The starting design is an antibody Fv set against the helices of soluble cytochrome b562 from Vibrio, with most of its contacts made by CDR-H3 and CDR-L2. All structures here are models, and computation, not experiment, decides whether a mutation strengthens, weakens or maintains binding.

Target sequence: MLKKITILLLVMCFSPAWAHDDVQSSMRQIKKAFVDAAHSSSVEEMKGAMGRLDEIVSHLKQEEYQGDRGKTMKEGFQKLAVAIDQVKSELNQGNLQSAKDKLKAIDELRSEYHRKVR

Starting Fv: VH: QVQLVQSGAEVKKPGSSVKVSCKASGGTFKYYIVSWVRQAPGQGLEWMGGIIVSYGTTNYAQKFQGRVTITADESSAYMELSSLRSEDTAVYYCATGYDFEGDQFFIYWGQGTLVTVSS VL: DIQMTQSPSTLSASVGDRVTITCRASQNINDDLAWYQQKPGKAPNLLIYKADFLKTGVPSRFSGSGSGTEFTLTISSLQPDDLATYYCQQDYSGITFGQGTKVEVK

Backbone model:
Amino acid sequence: MLKKITILLLVMCFSPAWAHDDVQSSMRQIKKAFVDAAHSSSVEEMKGAMGRLDEIVSHLKQEEYQGDRGKTMKEGFQKLAVAIDQVKSELNQGNLQSAKDKLKAIDELRSEYHRKVR
Amino acid sequence: QVQLVQSGAEVKKPGSSVKVSCKASGGTFKYYIVSWVRQAPGQGLEWMGGIIVSYGTTNYAQKFQGRVTITADESSAYMELSSLRSEDTAVYYCATGYDFEGDQFFIYWGQGTLVTVSS
Amino acid sequence: DIQMTQSPSTLSASVGDRVTITCRASQNINDDLAWYQQKPGKAPNLLIYKADFLKTGVPSRFSGSGSGTEFTLTISSLQPDDLATYYCQQDYSGITFGQGTKVEVK
Repeated sequence: MLKKITILLLVMCFSPAWAHDDVQSSMRQIKKAFVDAAHSSSVEEMKGAMGRLDEIVSHLKQEEYQGDRGKTMKEGFQKLAVAIDQVKSELNQGNLQSAKDKLKAIDELRSEYHRKVR
Repeated sequence: QVQLVQSGAEVKKPGSSVKVSCKASGGTFKYYIVSWVRQAPGQGLEWMGGIIVSYGTTNYAQKFQGRVTITADESSAYMELSSLRSEDTAVYYCATGYDFEGDQFFIYWGQGTLVTVSS
Repeated sequence: DIQMTQSPSTLSASVGDRVTITCRASQNINDDLAWYQQKPGKAPNLLIYKADFLKTGVPSRFSGSGSGTEFTLTISSLQPDDLATYYCQQDYSGITFGQGTKVEVK
């Protein structure tokens, strides 16, 4: 049975400094950006969605985190940022389908990360 | 963009079976959850069941359990409904979206397949 | 099964009117609700998912709100192109649709 756990859900568990509403808003916007990117019909449209995702993750990556759990969260955001850049690289080359394939790889990174921390 | 093209209309007798196909083009089909939704004349939408293409996992509405079989291959999904009755007369749609966290909202729809069951 | 009840079943409104359609779930479904538009003879079209996310390409006059058991679809200024039947759908547990709301232009 496949668990519906994301890197974003794990981050919520480690970030008590985030108010409930702020954290939920970030999670919802990240989900919207992923869905928009997955269903984009053009390179330009997908670039827009990936830009919004990149902005959210860049902010989360730069926040201060404490403890061993905080170190794990920071590593997760750094890996996600690299994966986002790989998708953007495909888009800069005009490769819409390859960008979508790499977007799915982010979902697989999430699944592997979940196994690592359970 | 994903396009879903369904097989043509069918006229069937009560007690027989029908198999409707749904061919996907564009996108990567293996990333999708494919559902079948029907609509009887003048009626609303009714979900019949679906398949997670990458895992082959199926889920059926209780009303159709035992009569419906949903399958998929690398580019198509299929719905077979057995023991047909006159109330199974409907337009049958395939509908799909990208499998992200198991969400099931239907971004792409086939054109529909009319199945008429009459003696 | 989770029952989805829409109201009204039919509404008639003038171009430019604000239109509100409600959908009630028989139990909590969090924000796992989508809205569809269906024109006669056509397949449904997704408008809104996760209660309030507007699908890219859908006109901004459409908006969704709600969580838990009560949800609304709003058309801020009805256009002739909005003549259609509207359905809500949950995916919290299984899949069920509301019975539909037919929108007619006066």

Binder residues are marked HC (heavy chain) or LC (light chain), and unmarked residues belong to the target. Numbering runs sequentially along each chain and follows no antibody scheme.

In CDR-H3, HC Phe100 lies against Lys31 and Phe34, HC Phe105 covers Val35, and HC Tyr98, Ile107 and Tyr108 gather around His39. HC Glu101 and Asp103 form salt bridges with Lys31. LC Tyr49 also meets Val35, LC Phe53 rests on Arg28 and Lys32, and LC Asp31 and Asp52 pair with Arg28. CDR-H1 reaches another helix at Gln97, Asp101 and Lys104.

Step 1 is LC Y49N, at a framework tyrosine beside CDR-L2 whose ring rests on Val35. The mutation is predicted to be very harmful, so the starting design remains the running best. The variant cannot be placed reliably on the target. Asparagine is short and polar, and probably cannot cover the valine's methyl groups as an aromatic ring does.

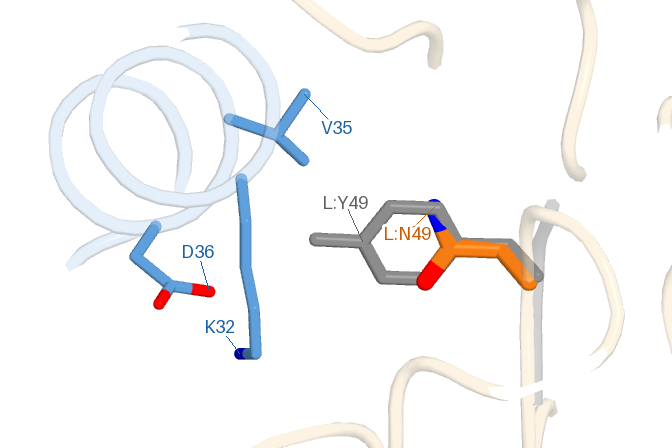
LC Y49N overlaid on the earlier pose near Lys32, Val35 and Asp36, with the old side chain in gray, the new one in orange and target residues in blue. These views use one predicted model apiece and draw its polar contacts as dashes; the text goes by what most predictions agree on, which may be fewer bonds.

Step 2, LC S93D, replaces a CDR-L3 serine that has no persistent contact with the target. This is predicted to be helpful, and the variant becomes the running best. The aspartate finds no lasting partner either, although the Fv settles in a different position. Extra negative charge may suit a surface rich in lysine and arginine, but no direct contact explains the gain.

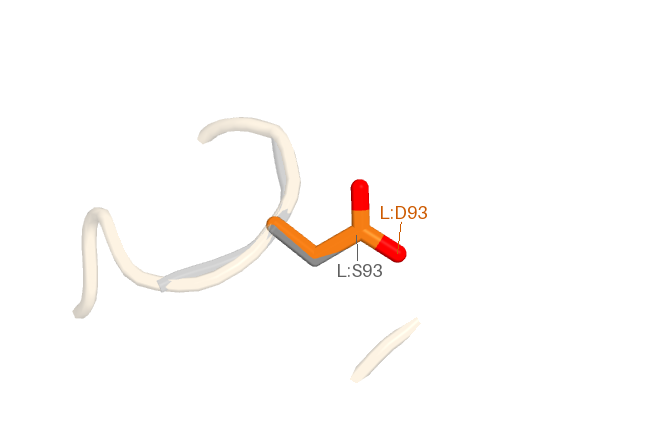
LC S93D with the two binders superimposed and no target residue near enough to draw.

In step 3, HC Y55W enlarges a CDR-H2 tyrosine that only grazes Glu108. The change is predicted to be harmful and is dropped. No dependable model of the complex emerges. The larger indole may fit poorly at this polar edge, though so faint an original contact offers little explanation.

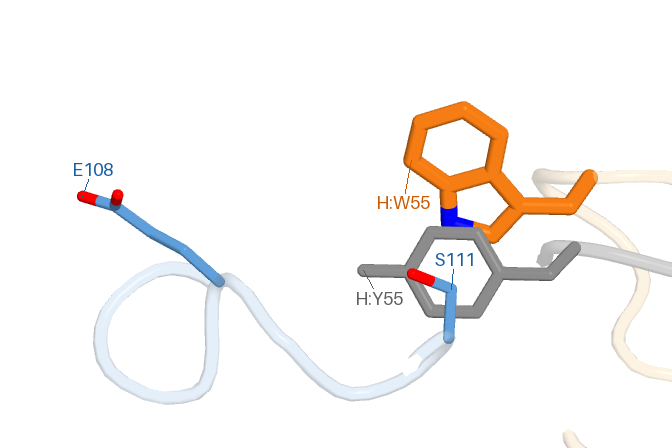
HC Y55W beside Glu108 and Ser111.

Step 4 introduces HC G97N at the base of CDR-H3, where the glycine just brushes His39. Predicted to be helpful, it joins LC S93D in the running best. The asparagine is also only in light contact with His39, but further along the loop HC Glu101 now lies against His114. The benefit may be indirect, with a less flexible residue steadying the loop.

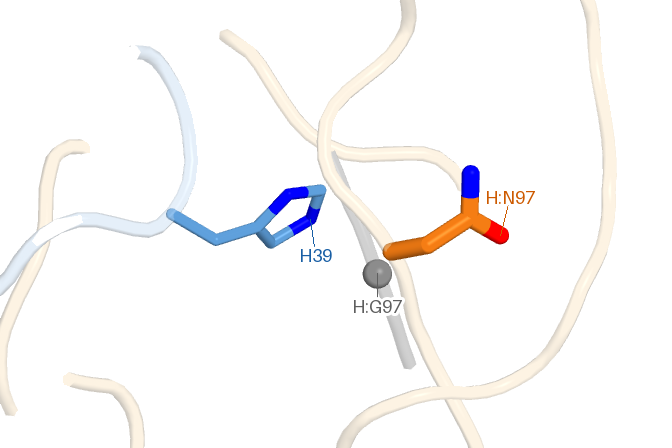
HC G97N next to His39.

Step 5 tests HC F105H, at the CDR-H3 phenylalanine that covers Val35. The swap is predicted to be strongly harmful, and the phenylalanine stays. The variant has no well-defined position on the target. A smaller, more polar ring probably makes a weaker hydrophobic contact with the valine, a cost that this design does not absorb.

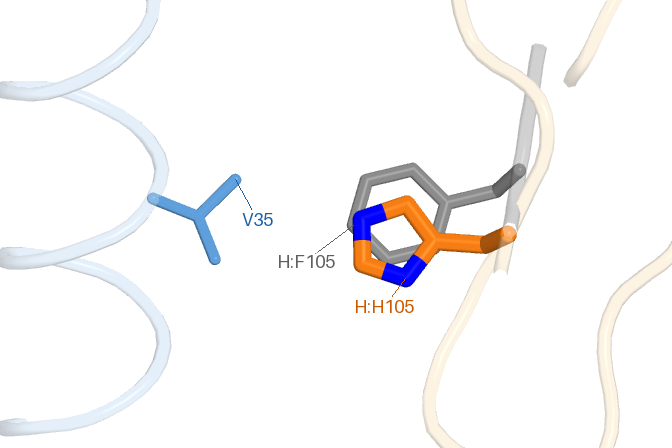
HC F105H beside Val35.

In step 6, HC G102I adds a side chain at the tip of CDR-H3, where the glycine skims Arg115, Lys116 and Val117. It is predicted to be very harmful and is not kept. The resulting complex is too uncertain to read contacts from. A branched side chain may crowd the target's C-terminal stretch, or prevent a backbone turn that glycine makes easily.

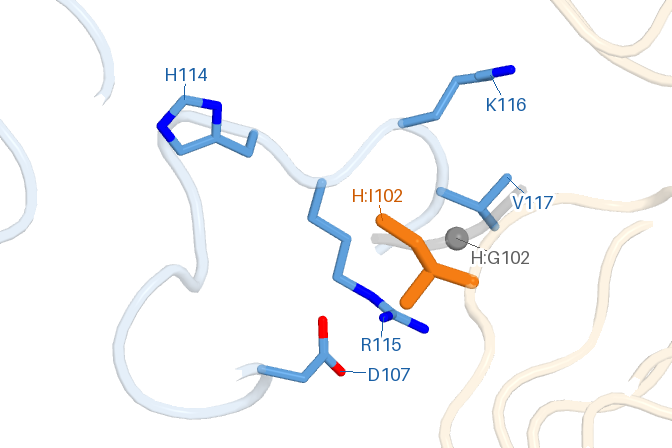
HC G102I overlaid on the earlier pose, with Asp107, His114, Arg115, Lys116 and Val117.

Step 7 is HC Y108R, at the end of CDR-H3, where the tyrosine ring lies against His39. The mutation is predicted to be harmful, leaving the running best unchanged. The arginine hydrogen-bonds to the His39 backbone, but the ring contact is gone and the Fv moves. New contacts form with the Ala38 backbone and with Leu2 and Ile5 near the target's N-terminus, while the HC Thr28 hydrogen bond to Gln97 and the HC Asp99 salt bridge to Arg115 disappear. A flexible, charged side chain seems a poor substitute for a flat ring against this histidine.

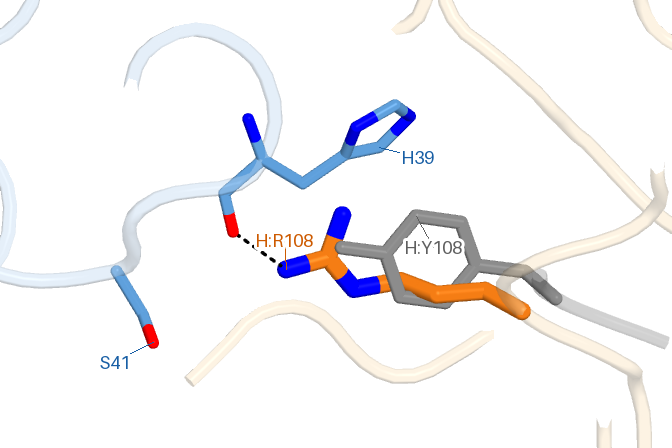
HC Y108R with His39 and Ser41.

Step 8 combines HC Y31H/I107V. The CDR-H1 tyrosine hydrogen-bonds to Asp101 and lies against both Asp101 and Lys104, while the CDR-H3 isoleucine touches His39. Together the mutations are predicted to be helpful, and both enter the running best. Each smaller residue keeps its predecessor's contacts. Elsewhere, HC Tyr98 gains a hydrogen bond to the Lys104 backbone and HC Tyr108 gains one to the His39 backbone, while HC Thr28 lets go of Gln97. Less bulk may let these tyrosines seat more closely, but this step alone cannot divide the credit between the mutations.

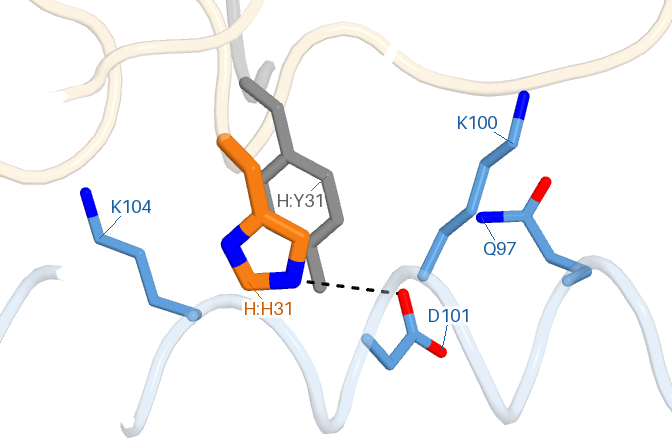
HC Y31H among Gln97, Lys100, Asp101 and Lys104.

Step 9 applies HC F105H to the updated running best, in which the phenylalanine still sits on Val35. Here it is again predicted to be very harmful and is set aside. As in step 5, no trustworthy placement is found, suggesting that the mutations of step 8 do not make up for a more polar ring over the valine.

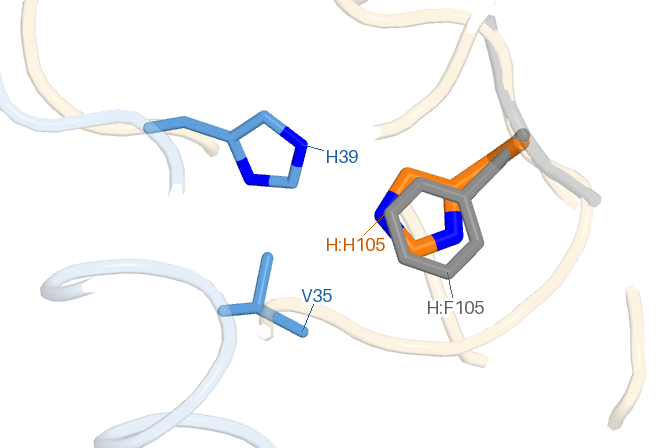
HC F105H overlaid on the earlier pose, near Val35 and His39.

Step 10 makes HC Y55K/F105H, replacing the CDR-H2 tyrosine, which now grazes Arg115, along with the phenylalanine on Val35. The pair is predicted to be strongly harmful, and neither mutation is carried forward. The lysine has no stable partner, and although the histidine does reach Val35, the Fv is repositioned. HC Tyr98 loses its contact with Phe34 and its hydrogen bonds involving His39 and Lys100. In exchange, HC Thr28 bonds to Gln97 and Asp101, and HC Phe100 meets Leu103. Dislodging HC Tyr98 may be the main cost. Since HC F105H alone does as poorly, the lysine's share is unknown.

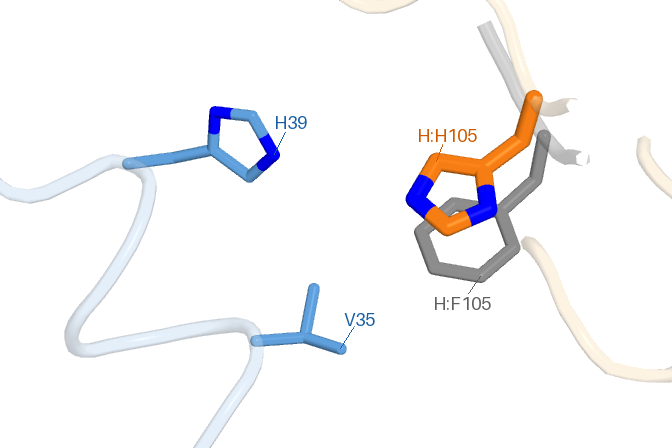
HC F105H in the HC Y55K/F105H variant, with Val35 and His39.

In step 11, HC Q104D alters a CDR-H3 glutamine that makes no consistent contact with the target. The change is predicted to be very harmful, so the glutamine is retained. The variant gives no credible docked model, and lost contacts cannot account for that. One possibility is that another acid, close to HC Asp99, Glu101 and Asp103, distorts the loop through charge repulsion.

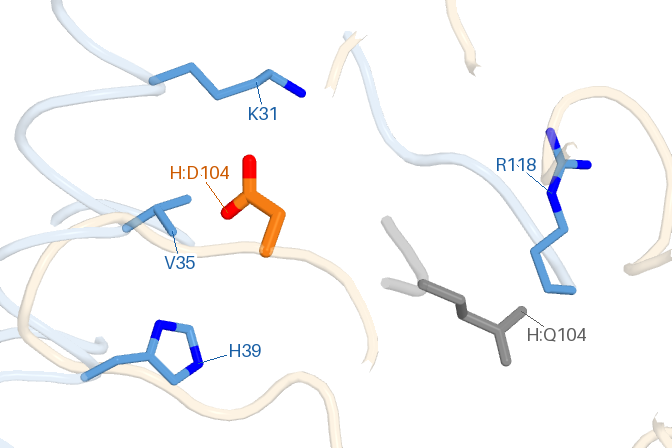
HC Q104D overlaid on the earlier pose, with Lys31, Val35, His39 and Arg118.

Step 12, HC F100Y, adds a hydroxyl to the CDR-H3 ring lodged among Lys31, Phe34, Asp107 and Arg110. This mutation is predicted to be severely harmful and is discarded. The binding position can no longer be established. The ring sits between helices, where a hydroxyl may lack either room or a hydrogen-bond partner to offset its burial.

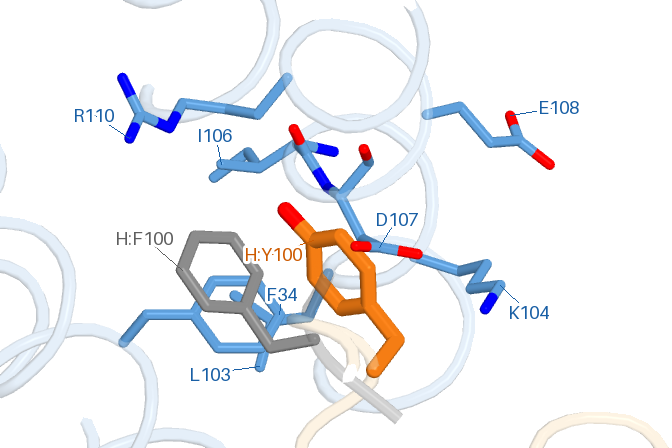
HC F100Y overlaid on the earlier pose, amid Phe34, Leu103, Lys104, Ile106, Asp107, Glu108 and Arg110.

Step 13 is HC V107I, which returns the valine touching His39 to the original isoleucine. The reversion is predicted to be harmless but brings no clear gain, so the running best keeps valine. Isoleucine contacts His39 as well; HC Thr28 gains a hydrogen bond to Asp101, and HC Glu101 no longer rests against Arg110. Either aliphatic residue appears to fit, which points to HC Y31H as the likelier source of the gain in step 8.

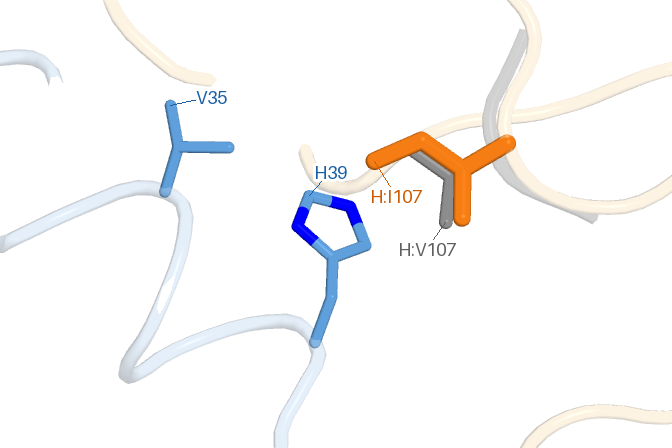
HC V107I near Val35 and His39.

Step 14 pairs HC F105H with LC I95V, changing the phenylalanine on Val35 and a CDR-L3 isoleucine with no regular target contact. The combination is predicted to be harmless, roughly matching the running best without replacing it. The histidine only brushes Val35, and the new valine makes no lasting contact with the target. Given steps 5 and 9, LC I95V appears to offset the histidine's cost, perhaps by adjusting how the two chains support CDR-H3. The target contacts do not show how.

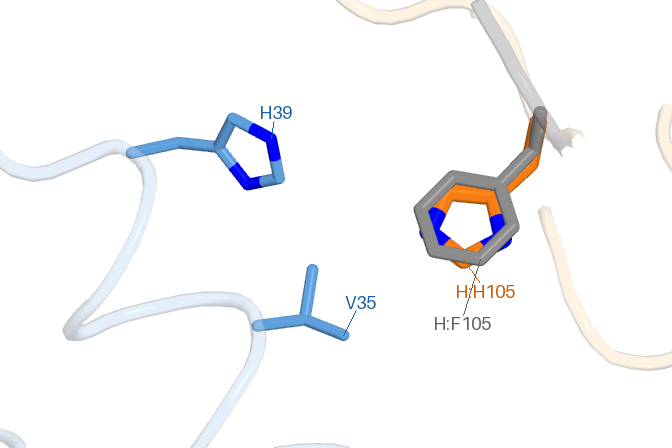
HC F105H in the variant that also carries LC I95V, with Val35 and His39.

The best design overall is that of step 8, carrying HC Y31H/G97N/I107V and LC S93D. It is predicted to bind far better than the starting design, though its modelled interface is only moderately certain.

Final Fv: VH: QVQLVQSGAEVKKPGSSVKVSCKASGGTFKHYIVSWVRQAPGQGLEWMGGIIVSYGTTNYAQKFQGRVTITADESSAYMELSSLRSEDTAVYYCATNYDFEGDQFFVYWGQGTLVTVSS VL: DIQMTQSPSTLSASVGDRVTITCRASQNINDDLAWYQQKPGKAPNLLIYKADFLKTGVPSRFSGSGSGTEFTLTISSLQPDDLATYYCQQDYDGITFGQGTKVEVK

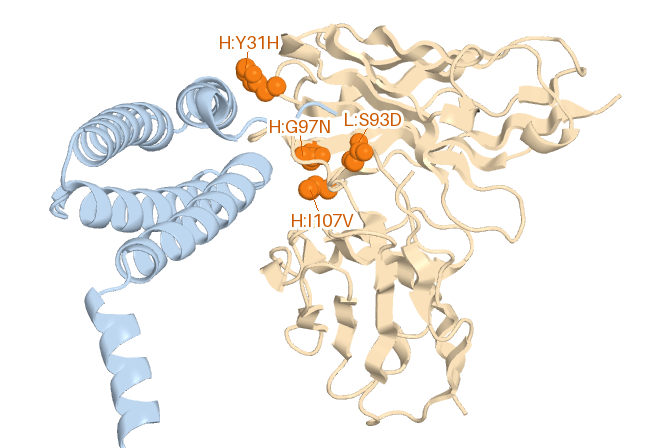
The final complex, with the target in pale blue, the binder in pale orange and side chains that differ from the start as orange spheres.

For this target, the predictions favor aromatic cover of the helical face formed by Phe34, Val35 and His39. That means phenylalanine at HC 100 against Phe34, tyrosine at LC 49 over Val35, and tyrosines at HC 98 and 108 beside His39. Phenylalanine is the safer choice at HC 105, where histidine is tolerated only alongside LC I95V. Valine or isoleucine serves at HC 107, and histidine at HC 31 suits Asp101 and Lys104.

Around this core, the final model matches basic target residues with acids, although these pairs are not tested individually. LC Asp31 and Asp52 meet Arg28, HC Glu101 and Asp103 meet Lys31, HC Asp99 meets Lys104, and LC Asp32 and Asp91 meet Lys116. Asparagine at HC 97 and aspartate at LC 93 are favored despite little or no direct contact.

The predictions argue against a small polar residue at LC 49, a hydroxyl on HC Phe100, arginine at HC 108 and tryptophan at HC 55. They also favor keeping HC Gly102 and Gln104, where added bulk and added negative charge, respectively, are computed to be costly even though neither residue makes a firm contact.